A tryptophan near the C-terminus is the landmark of this site, lying among β-strands rich in leucine and valine. The target is an ABC transporter related protein from Pseudomonadota, possibly a single domain of it, and the binder is a 76-residue miniprotein.

Target sequence: MLDPERSIVEQLGLLDTPLAEGELRSRLALLQLDASRATQPARQLSGGERLKAALACALWRGTPAQLLLLDEPTNHLDLESVRAVEAALAGFRGALVVASHDAAFLAALAPTHTMQWHRDGWRYEPVA

Starting binder: MIIEIYLENLNGEWVLVEFDPDTGELSVNGEVKPLKDIVEEYPIPEEKLEKLISLALEAVKEAKKEGLKNPVLIIK

Folding the sequences together gives this model.
């Protein structure tokens, strides 16, 4: 979780981001987080902005997550933000699990497998 | 291995729950907490977090077989 008193830029500095601040701000702008959003305390961000900030921390910290699970990540995002998230996640090198009802978003992630809940538990299958 | 679970709580806030599948421990903000404390403090439906943990366990199992190279797509 983002520290609500710190900006996204400050938080990534504490997470040992390998990115210089200028490069980090450029990447945040691609997530539709402009300079004012990137430098204000996280508590002042909207829910959709906080998700994008959290994804930036997950993707660009010094030791990225090996497995990242996102529950309904397109809620509260406009179309430009969804496309920005798609682009950012395309660069993620770890295992990515996304639970979503947004079929276009899921298709854009080029999934390799599906997991579906059945009454007996999760069913893991390759995408044809 | 630590799994990062991102979910929206009942207040519309994004919560990161870290899960260690080897120990079963959950943590938020670096503090290990029981599931009941997490769902109460960060208003999360208990069934939702339990389902996401079960999904994470299955995904870890499959990711270990494939060396963490394959994204997994879930359709609710």
């Amino acid at each position: 979780m983002l520290d609500p008193e710190r900006s996204i830029v400050e938080q990534l500095g504490l997470l040992d981001t390998p990115l210089a601040e200028g490069e980090l701000r450029s990447r945040l702008a691609l997530l539709q987080l402009d300079a004012s959003r990137a430098t204000q305390p996280a508590r002042q961000l909207s829910g959709g902005e906080r998700l994008k900030a959290a994804l930036a921390c997950a993707l660009w910290r010094g030791t990225p997550a090996q497995l990242l699970l996102l529950d309904e990540p397109t809620n509260h995002l406009d179309l430009e933000s969804v496309r920005a998230v798609e682009a950012a996640l395309a660069g993620f090198r770890g295992a990515l699990v996304v639970a979503s009802h947004d079929a276009a978003f899921l298709a854009a992630l080029a999934p390799t497998h599906t997991m579906q809940w059945h009454r007996d538990g999760w069913r893991y299958e390759p995408v044809a | 291995m630590i799994i990062e679970i991102y979910l929206e709580n009942l207040n519309g806030e994004w919560v990161l729950v870290e899960f260690d599948p080897d120990t079963g421990e959950l943590s938020v903000n670096g503090e290990v907490k029981p599931l009941k404390d997490i769902v109460e403090e960060y208003p999360i439906p208990e069934e939702k977090l339990e389902k996401l943990i079960s999904l994470a366990l299955e995904a870890v199992k499959e990711a270990k077989k494939e060396g963490l190279k394959n994204p997994v797509l879930i359709i609710k």

All structures and binding effects here are computed rather than measured, so they may be mistaken.

At the outset, the binder's first strand pairs with target residues L67 to D71, its second helix lies against M115, Y124 and that tryptophan, W122, and its last strand runs between the target strands bearing V98 and M115. Each round is compared with the working design, the best so far. Replaced residues belong to the binder, and the residues they contact belong to the target unless stated otherwise.

Problem: What does E4V+I5Q do to the binder's first strand?

Solution: It is predicted to weaken binding. V4 keeps the backbone pairing with L67 and L69 but cannot form the glutamate's salt bridge to R61. I5 rests against L69, whereas the polar Q5 hardly reaches it. Either loss could be responsible, and the starting sequence remains the working design.

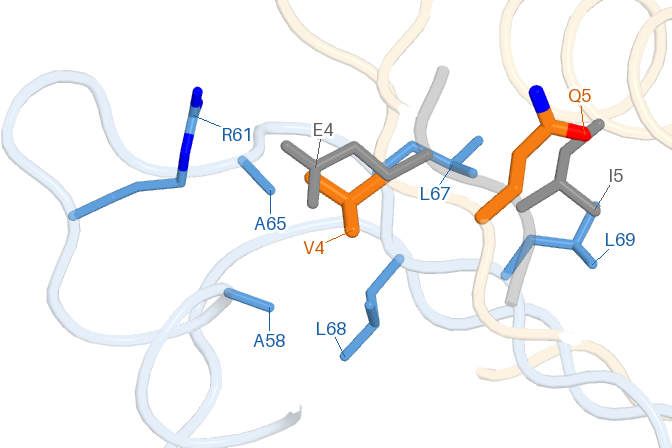
E4V+I5Q near target R61, L67 and L69, with old side chains gray, new ones orange and target residues blue. Here and below, any dashes link polar atoms that lie close in one sampled model; only those that persist from model to model count as bonds in the text.

Problem: How does E62L+V72I fare?

Solution: The prediction is essentially unchanged, so neither replacement is kept. L62 adds H113 to the glutamate's contact with Y124. I72 lies against V97 instead of M115 and Y124 and loses a backbone hydrogen bond to V98, while binder E66 loses its bonds to H113 and Y124. Gains and losses may cancel.

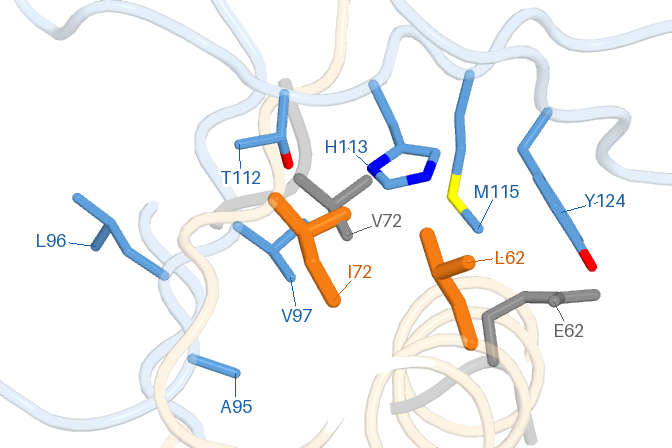
E62L+V72I with target V97, H113, M115 and Y124.

Problem: What follows from A56E+E66L in the second helix?

Solution: The variant comes out far behind in the prediction. Where A56 only grazes L69, E56 presses on L67 and L69. It finds a hydrogen bond to the L69 backbone, but burying a charge among leucines is probably costly. L66 still touches Y124, yet cannot make the glutamate's hydrogen bonds to that residue and H113.

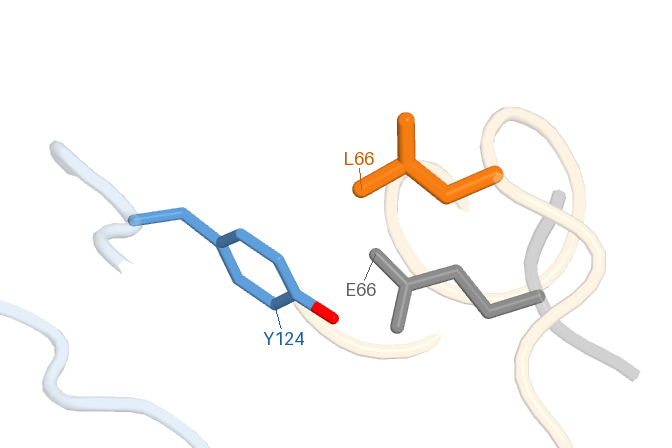
E66L beside target Y124, with the old binder laid onto the new pose.

Problem: Does M1K+A63L make a difference?

Solution: Predicted binding stays level. Both M1 and K1 merely brush Q66. The larger L63 comes near L67 and Y124 as well as A95, without settling against any of them. Both positions seem peripheral, and the working design stands.

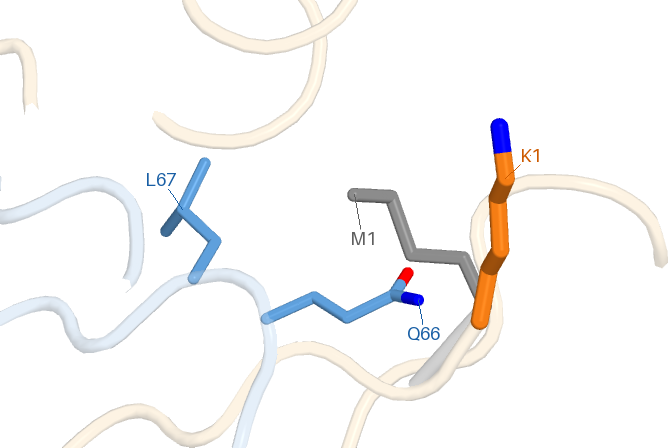
M1K near target Q66 and L67.

Problem: What happens with I74Y+K76Q at the binder's C-terminus?

Solution: The variant ties with the working design in silico and is set aside. Y74 touches A99 and W122 but gives up the isoleucine's contacts with V97, V98 and M115, including backbone pairing with V98. Q76 leans on H101 as the lysine does. The contacts do not explain why the losses cost so little.

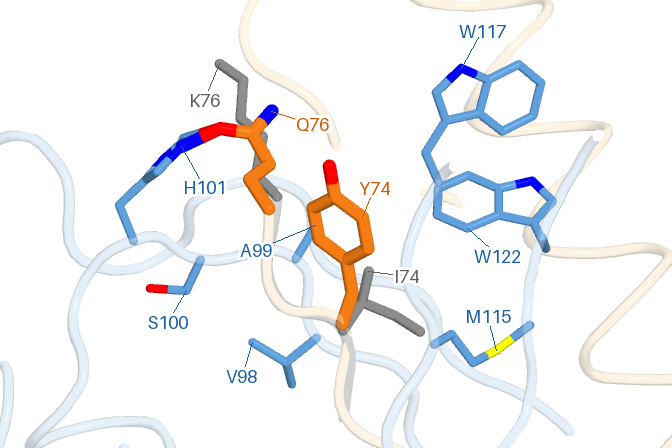
I74Y+K76Q with target V98, A99, H101 and W122.

Problem: Where does A56L+L73I leave the design?

Solution: It underperforms in silico. L56 reaches L69 more fully than alanine, but neighbouring binder L55 loses both L69 and V97, which suggests crowding. The last strand also shifts: L73 pairs with H113 and M115, whereas I73 pairs with L96 and V98. The two effects cannot be separated.

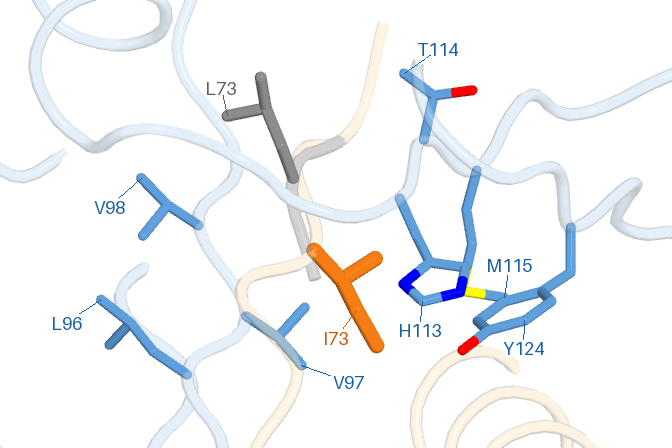
L73I among target L96, V98, H113 and M115.

Problem: What is the effect of E4K+L68I?

Solution: No real change in binding is predicted, and the pair is dropped. K4 forfeits the salt bridge to R61 but donates hydrogen bonds to the backbone of A58, R61 and T63, and the strand pairing survives. I68 leaves Q66 and only skims H113. The salt bridge appears dispensable when other polar contacts take over.

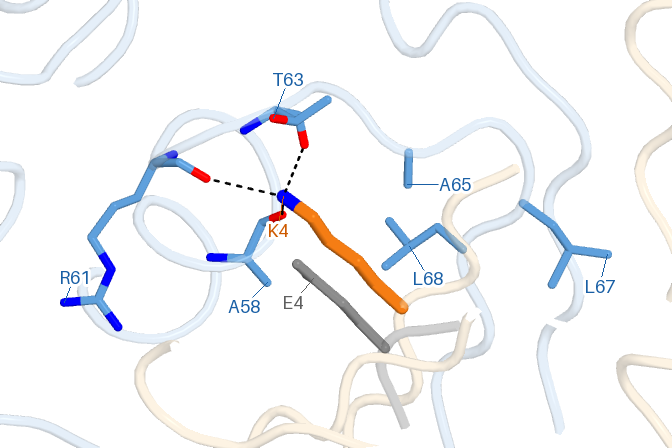
E4K with target A58, R61 and T63.

Problem: How does the design respond to L16V+N29D?

Solution: It comes out even in the prediction, so the working design stays. The shorter V16 loses most of the leucine's contact with the target's M1, which residue 29 scarcely meets as either asparagine or aspartate. This contact with the target's N-terminus probably contributes little.

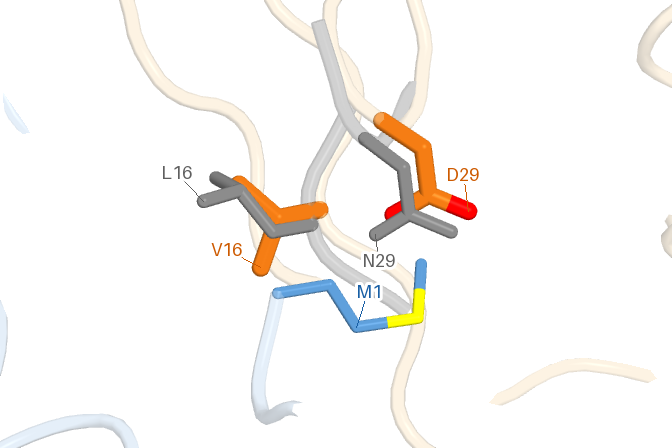
L16V+N29D near target M1.

Problem: What comes of V72Y+K76E?

Solution: Binding is expected to be about the same, and the pair is not retained. V72 pairs with L96 and V98 and nestles against M115 and Y124, while Y72 makes only glancing contacts. E76 draws back from H101. As in round 5, the last strand loses contacts without an evident penalty, perhaps because its placement is loosely defined.

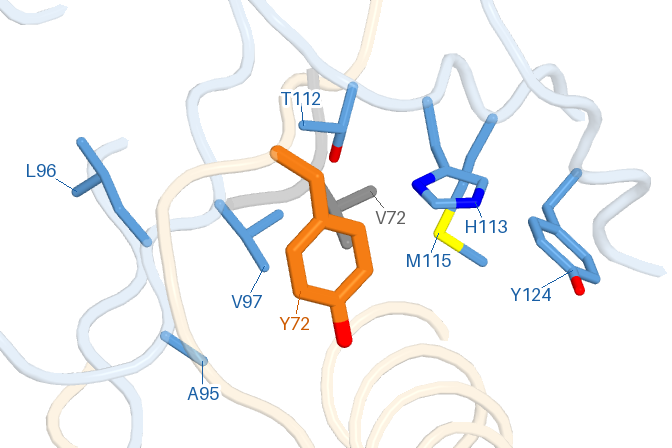
V72Y with target L96, M115 and Y124.

Problem: What about Y6D+E66F?

Solution: This pair is predicted to impair binding. Y6 covers a nonpolar patch formed by A54, A58, L68 and L70. D6 keeps the backbone pairing with L69 and D71, but of that patch it touches only L70, and its charge is a poor match. F66 loses the hydrogen bonds to H113 and Y124 and finds no stable partner. Both replacements may contribute.

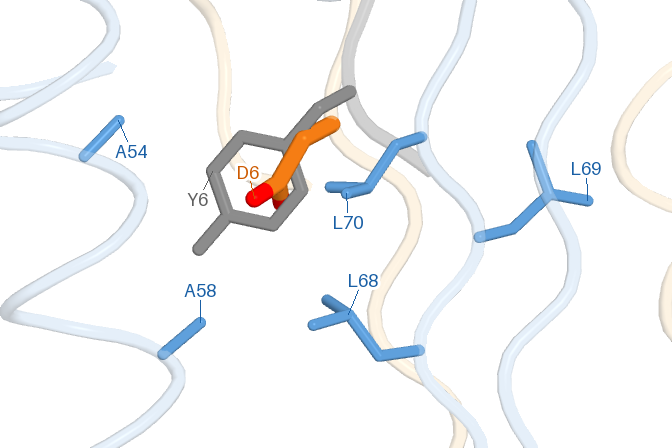
Y6D with target A54, A58, L68 and L70.

Problem: How does I2R+I75V alter the two terminal strands?

Solution: It is predicted to strengthen binding and becomes the working design. I2 hardly meets L67, whereas R2 hydrogen-bonds to the backbone of T63, P64 and Q66 and rests on A65, despite the nearby positive charge of R61. V75 switches its pairing from M115 to V98 and S100, tucking against A99, M115 and W122.

The last strand has slipped by one residue, so binder L73 now pairs with L96 and V98. A similar shift accompanies the setback in round 6, so slipping alone is unlikely to explain the gain, and neither replacement can take sole credit.

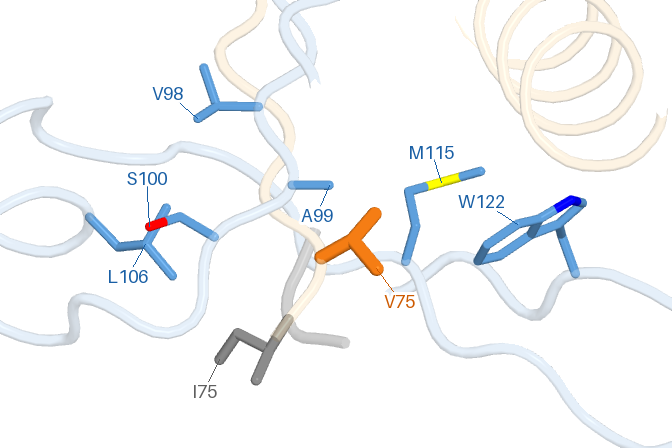
I75V with target V98, A99, S100, M115 and W122.

Problem: What do the tyrosines of L68Y+V75Y do?

Solution: They put the variant behind in the prediction. Y75 adds contacts with L69 and V97 and a hydrogen bond to D71, but loses backbone pairing with S100. Y68 abandons the leucine's contact with H113. The ring at 75 may be too bulky for its slot, a reminder that extra contacts need not mean a better fit.

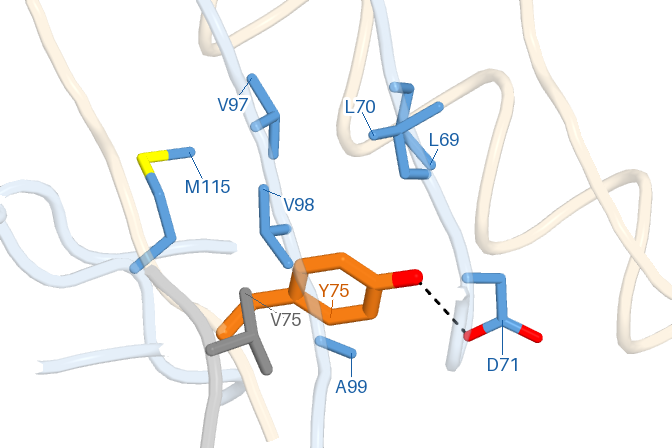
V75Y with target L69, D71, V97 and V98.

Problem: Does N29Q+L73M matter?

Solution: Predicted binding barely moves, and the working design is unchanged. Q29 exchanges a hydrogen bond to the backbone of the target's M1 for simple contact. M73 loses H113 but preserves the pairing with L96 and V98 and the contacts with V97, M115 and Y124, as might be expected of a flexible, nonpolar stand-in for leucine.

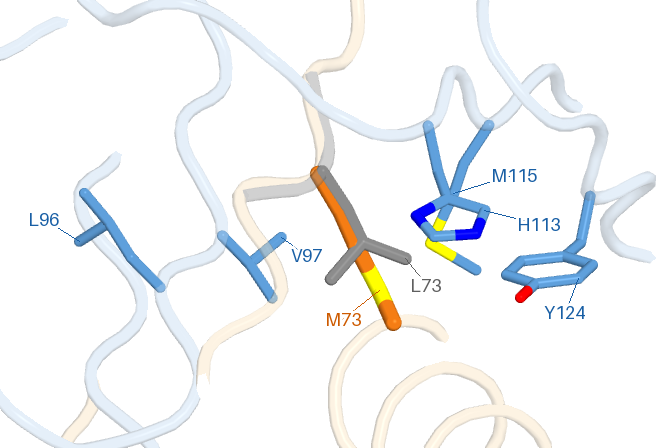
L73M with target V97, H113, M115 and Y124.

Problem: What results from A59L+L73R?

Solution: The variant is expected to be a much weaker binder. R73 retains only backbone pairing with L96, losing the leucine's hold on V97, H113, M115 and Y124. L59 fills more space against L67, V97 and M115 than alanine, but binder L55 loses V97. A charge in a hydrophobic slot and crowding under the helix are both plausible causes.

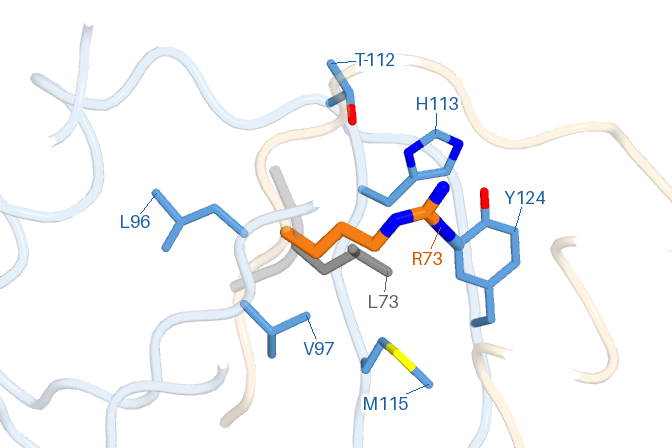
L73R with target L96, V97, M115 and Y124.

Problem: How does I5R+L52F turn out?

Solution: It underperforms severely in silico, and the binder can no longer be placed reliably on the target. In the working design, I5 lies against L69 and L52 against D71. A buried arginine or an oversized ring could disrupt this region, but there are no trustworthy new contacts to confirm either idea.

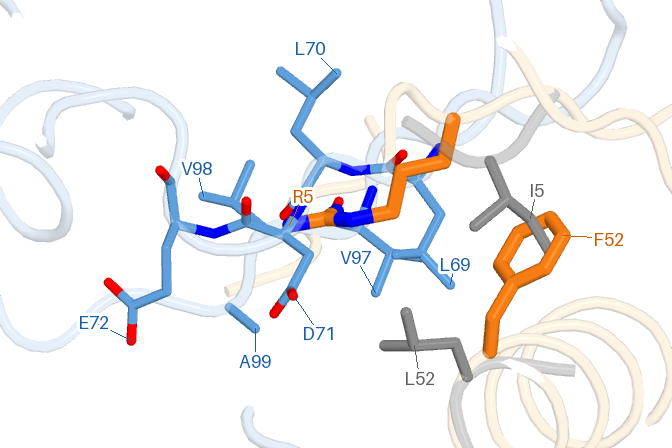
I5R+L52F laid onto the earlier design's pose, near target L69 and D71.

Problem: What is the result of R2K+P71N?

Solution: Binding is predicted to weaken. K2 keeps the positive charge but loses the arginine's hydrogen bonds to T63, P64 and Q66, suggesting that the reach and multiple donors of the guanidinium group matter more than charge. N71 also gives up the proline's contact with A95 and its pairing with L96, so the blame may be shared.

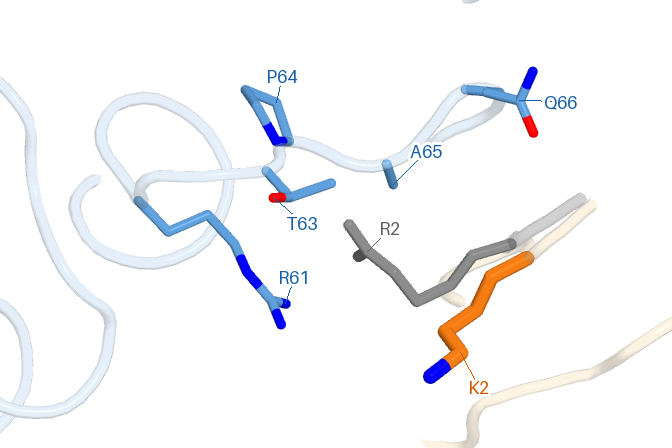
R2K with target T63, P64, A65 and Q66.

Problem: What does L55E+E66K do to the second helix?

Solution: It is predicted to impair binding. L55 sits in a hydrophobic cluster of L69, V97, M115 and W122, of which the charged E55 keeps only W122. Binder K51 and S54 lose their contacts with that tryptophan, and K66 lets go of Y124. The helix probably sits less securely.

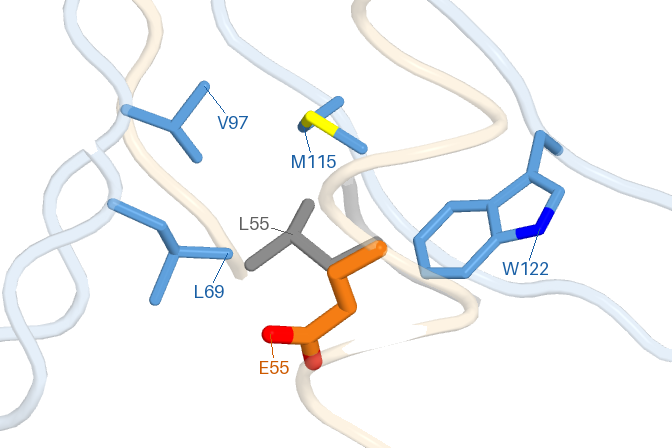
L55E with target L69, V97, M115 and W122.

Problem: How does Y6V+E8N compare?

Solution: It draws level in the prediction and is not adopted. V6 keeps the backbone pairing and L70 but leaves A54, A58 and L68, and binder E4 picks up the last two. N8 loses the hydrogen bond to H76. Neither that bond nor the aromatic ring seems essential.

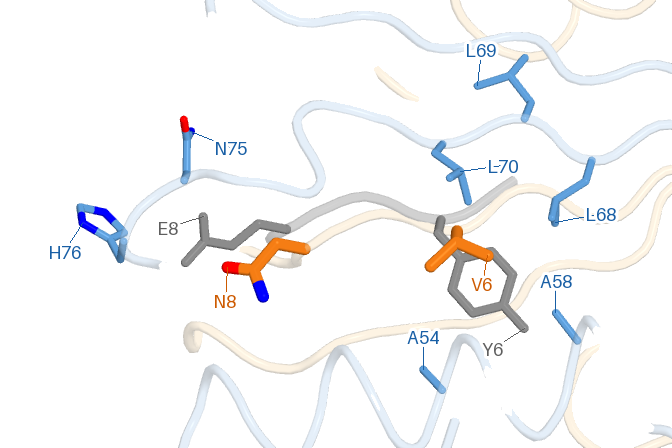
Y6V+E8N with target A54, A58, L70 and H76.

Problem: What does Y6L+K76Q bring?

Solution: It outperforms the working design in silico and takes its place. L6 keeps A54, L70 and the strand pairing, trading A58 and L68 for L51, while binder L16 moves against A58. Q76 settles on L106, which the lysine only brushes. Both changes may improve the fit. K76Q also appears in the neutral round 5, but with another partner and strand alignment, so neither effect is isolated.

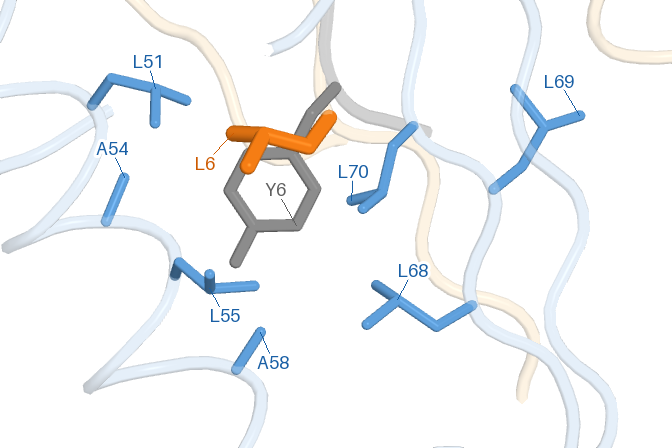
Y6L with target L51, A54, A58 and L70.

The best design overall carries I2R+Y6L+I75V+K76Q. It is expected to be a much stronger binder than the starting sequence, and its interface is modelled with confidence.

Final binder: MRIEILLENLNGEWVLVEFDPDTGELSVNGEVKPLKDIVEEYPIPEEKLEKLISLALEAVKEAKKEGLKNPVLIVQ

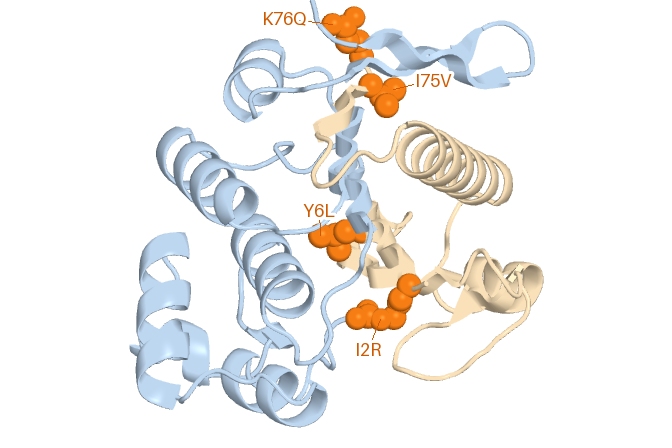
The final complex, with the target pale blue, the binder pale orange and side chains that differ from the start as orange spheres.

For this target, the predictions favor backbone pairing by two binder strands, with hydrophobic side chains between them. Since replacements come in pairs, individual preferences remain inferences. The first strand, pairing along Q66 to D71, appears to want arginine at 2 for the neighbouring loop's backbone, isoleucine at 5 against L69 and leucine at 6 against L51, A54 and L70. The last strand favors leucine or methionine at 73 and a compact valine at 75, beside V97, M115 and W122, and glutamine suits 76 next to L106.

On the helix, the predictions favor leucine at 55 in the cluster around W122, small residues at 56 and 59, and glutamate at 66 to hydrogen-bond with Y124. Peripheral positions such as 1 and 29 look tolerant. The changes to avoid are charges at 5, 6, 55, 56 and 73, and probably large rings at 52 and 75.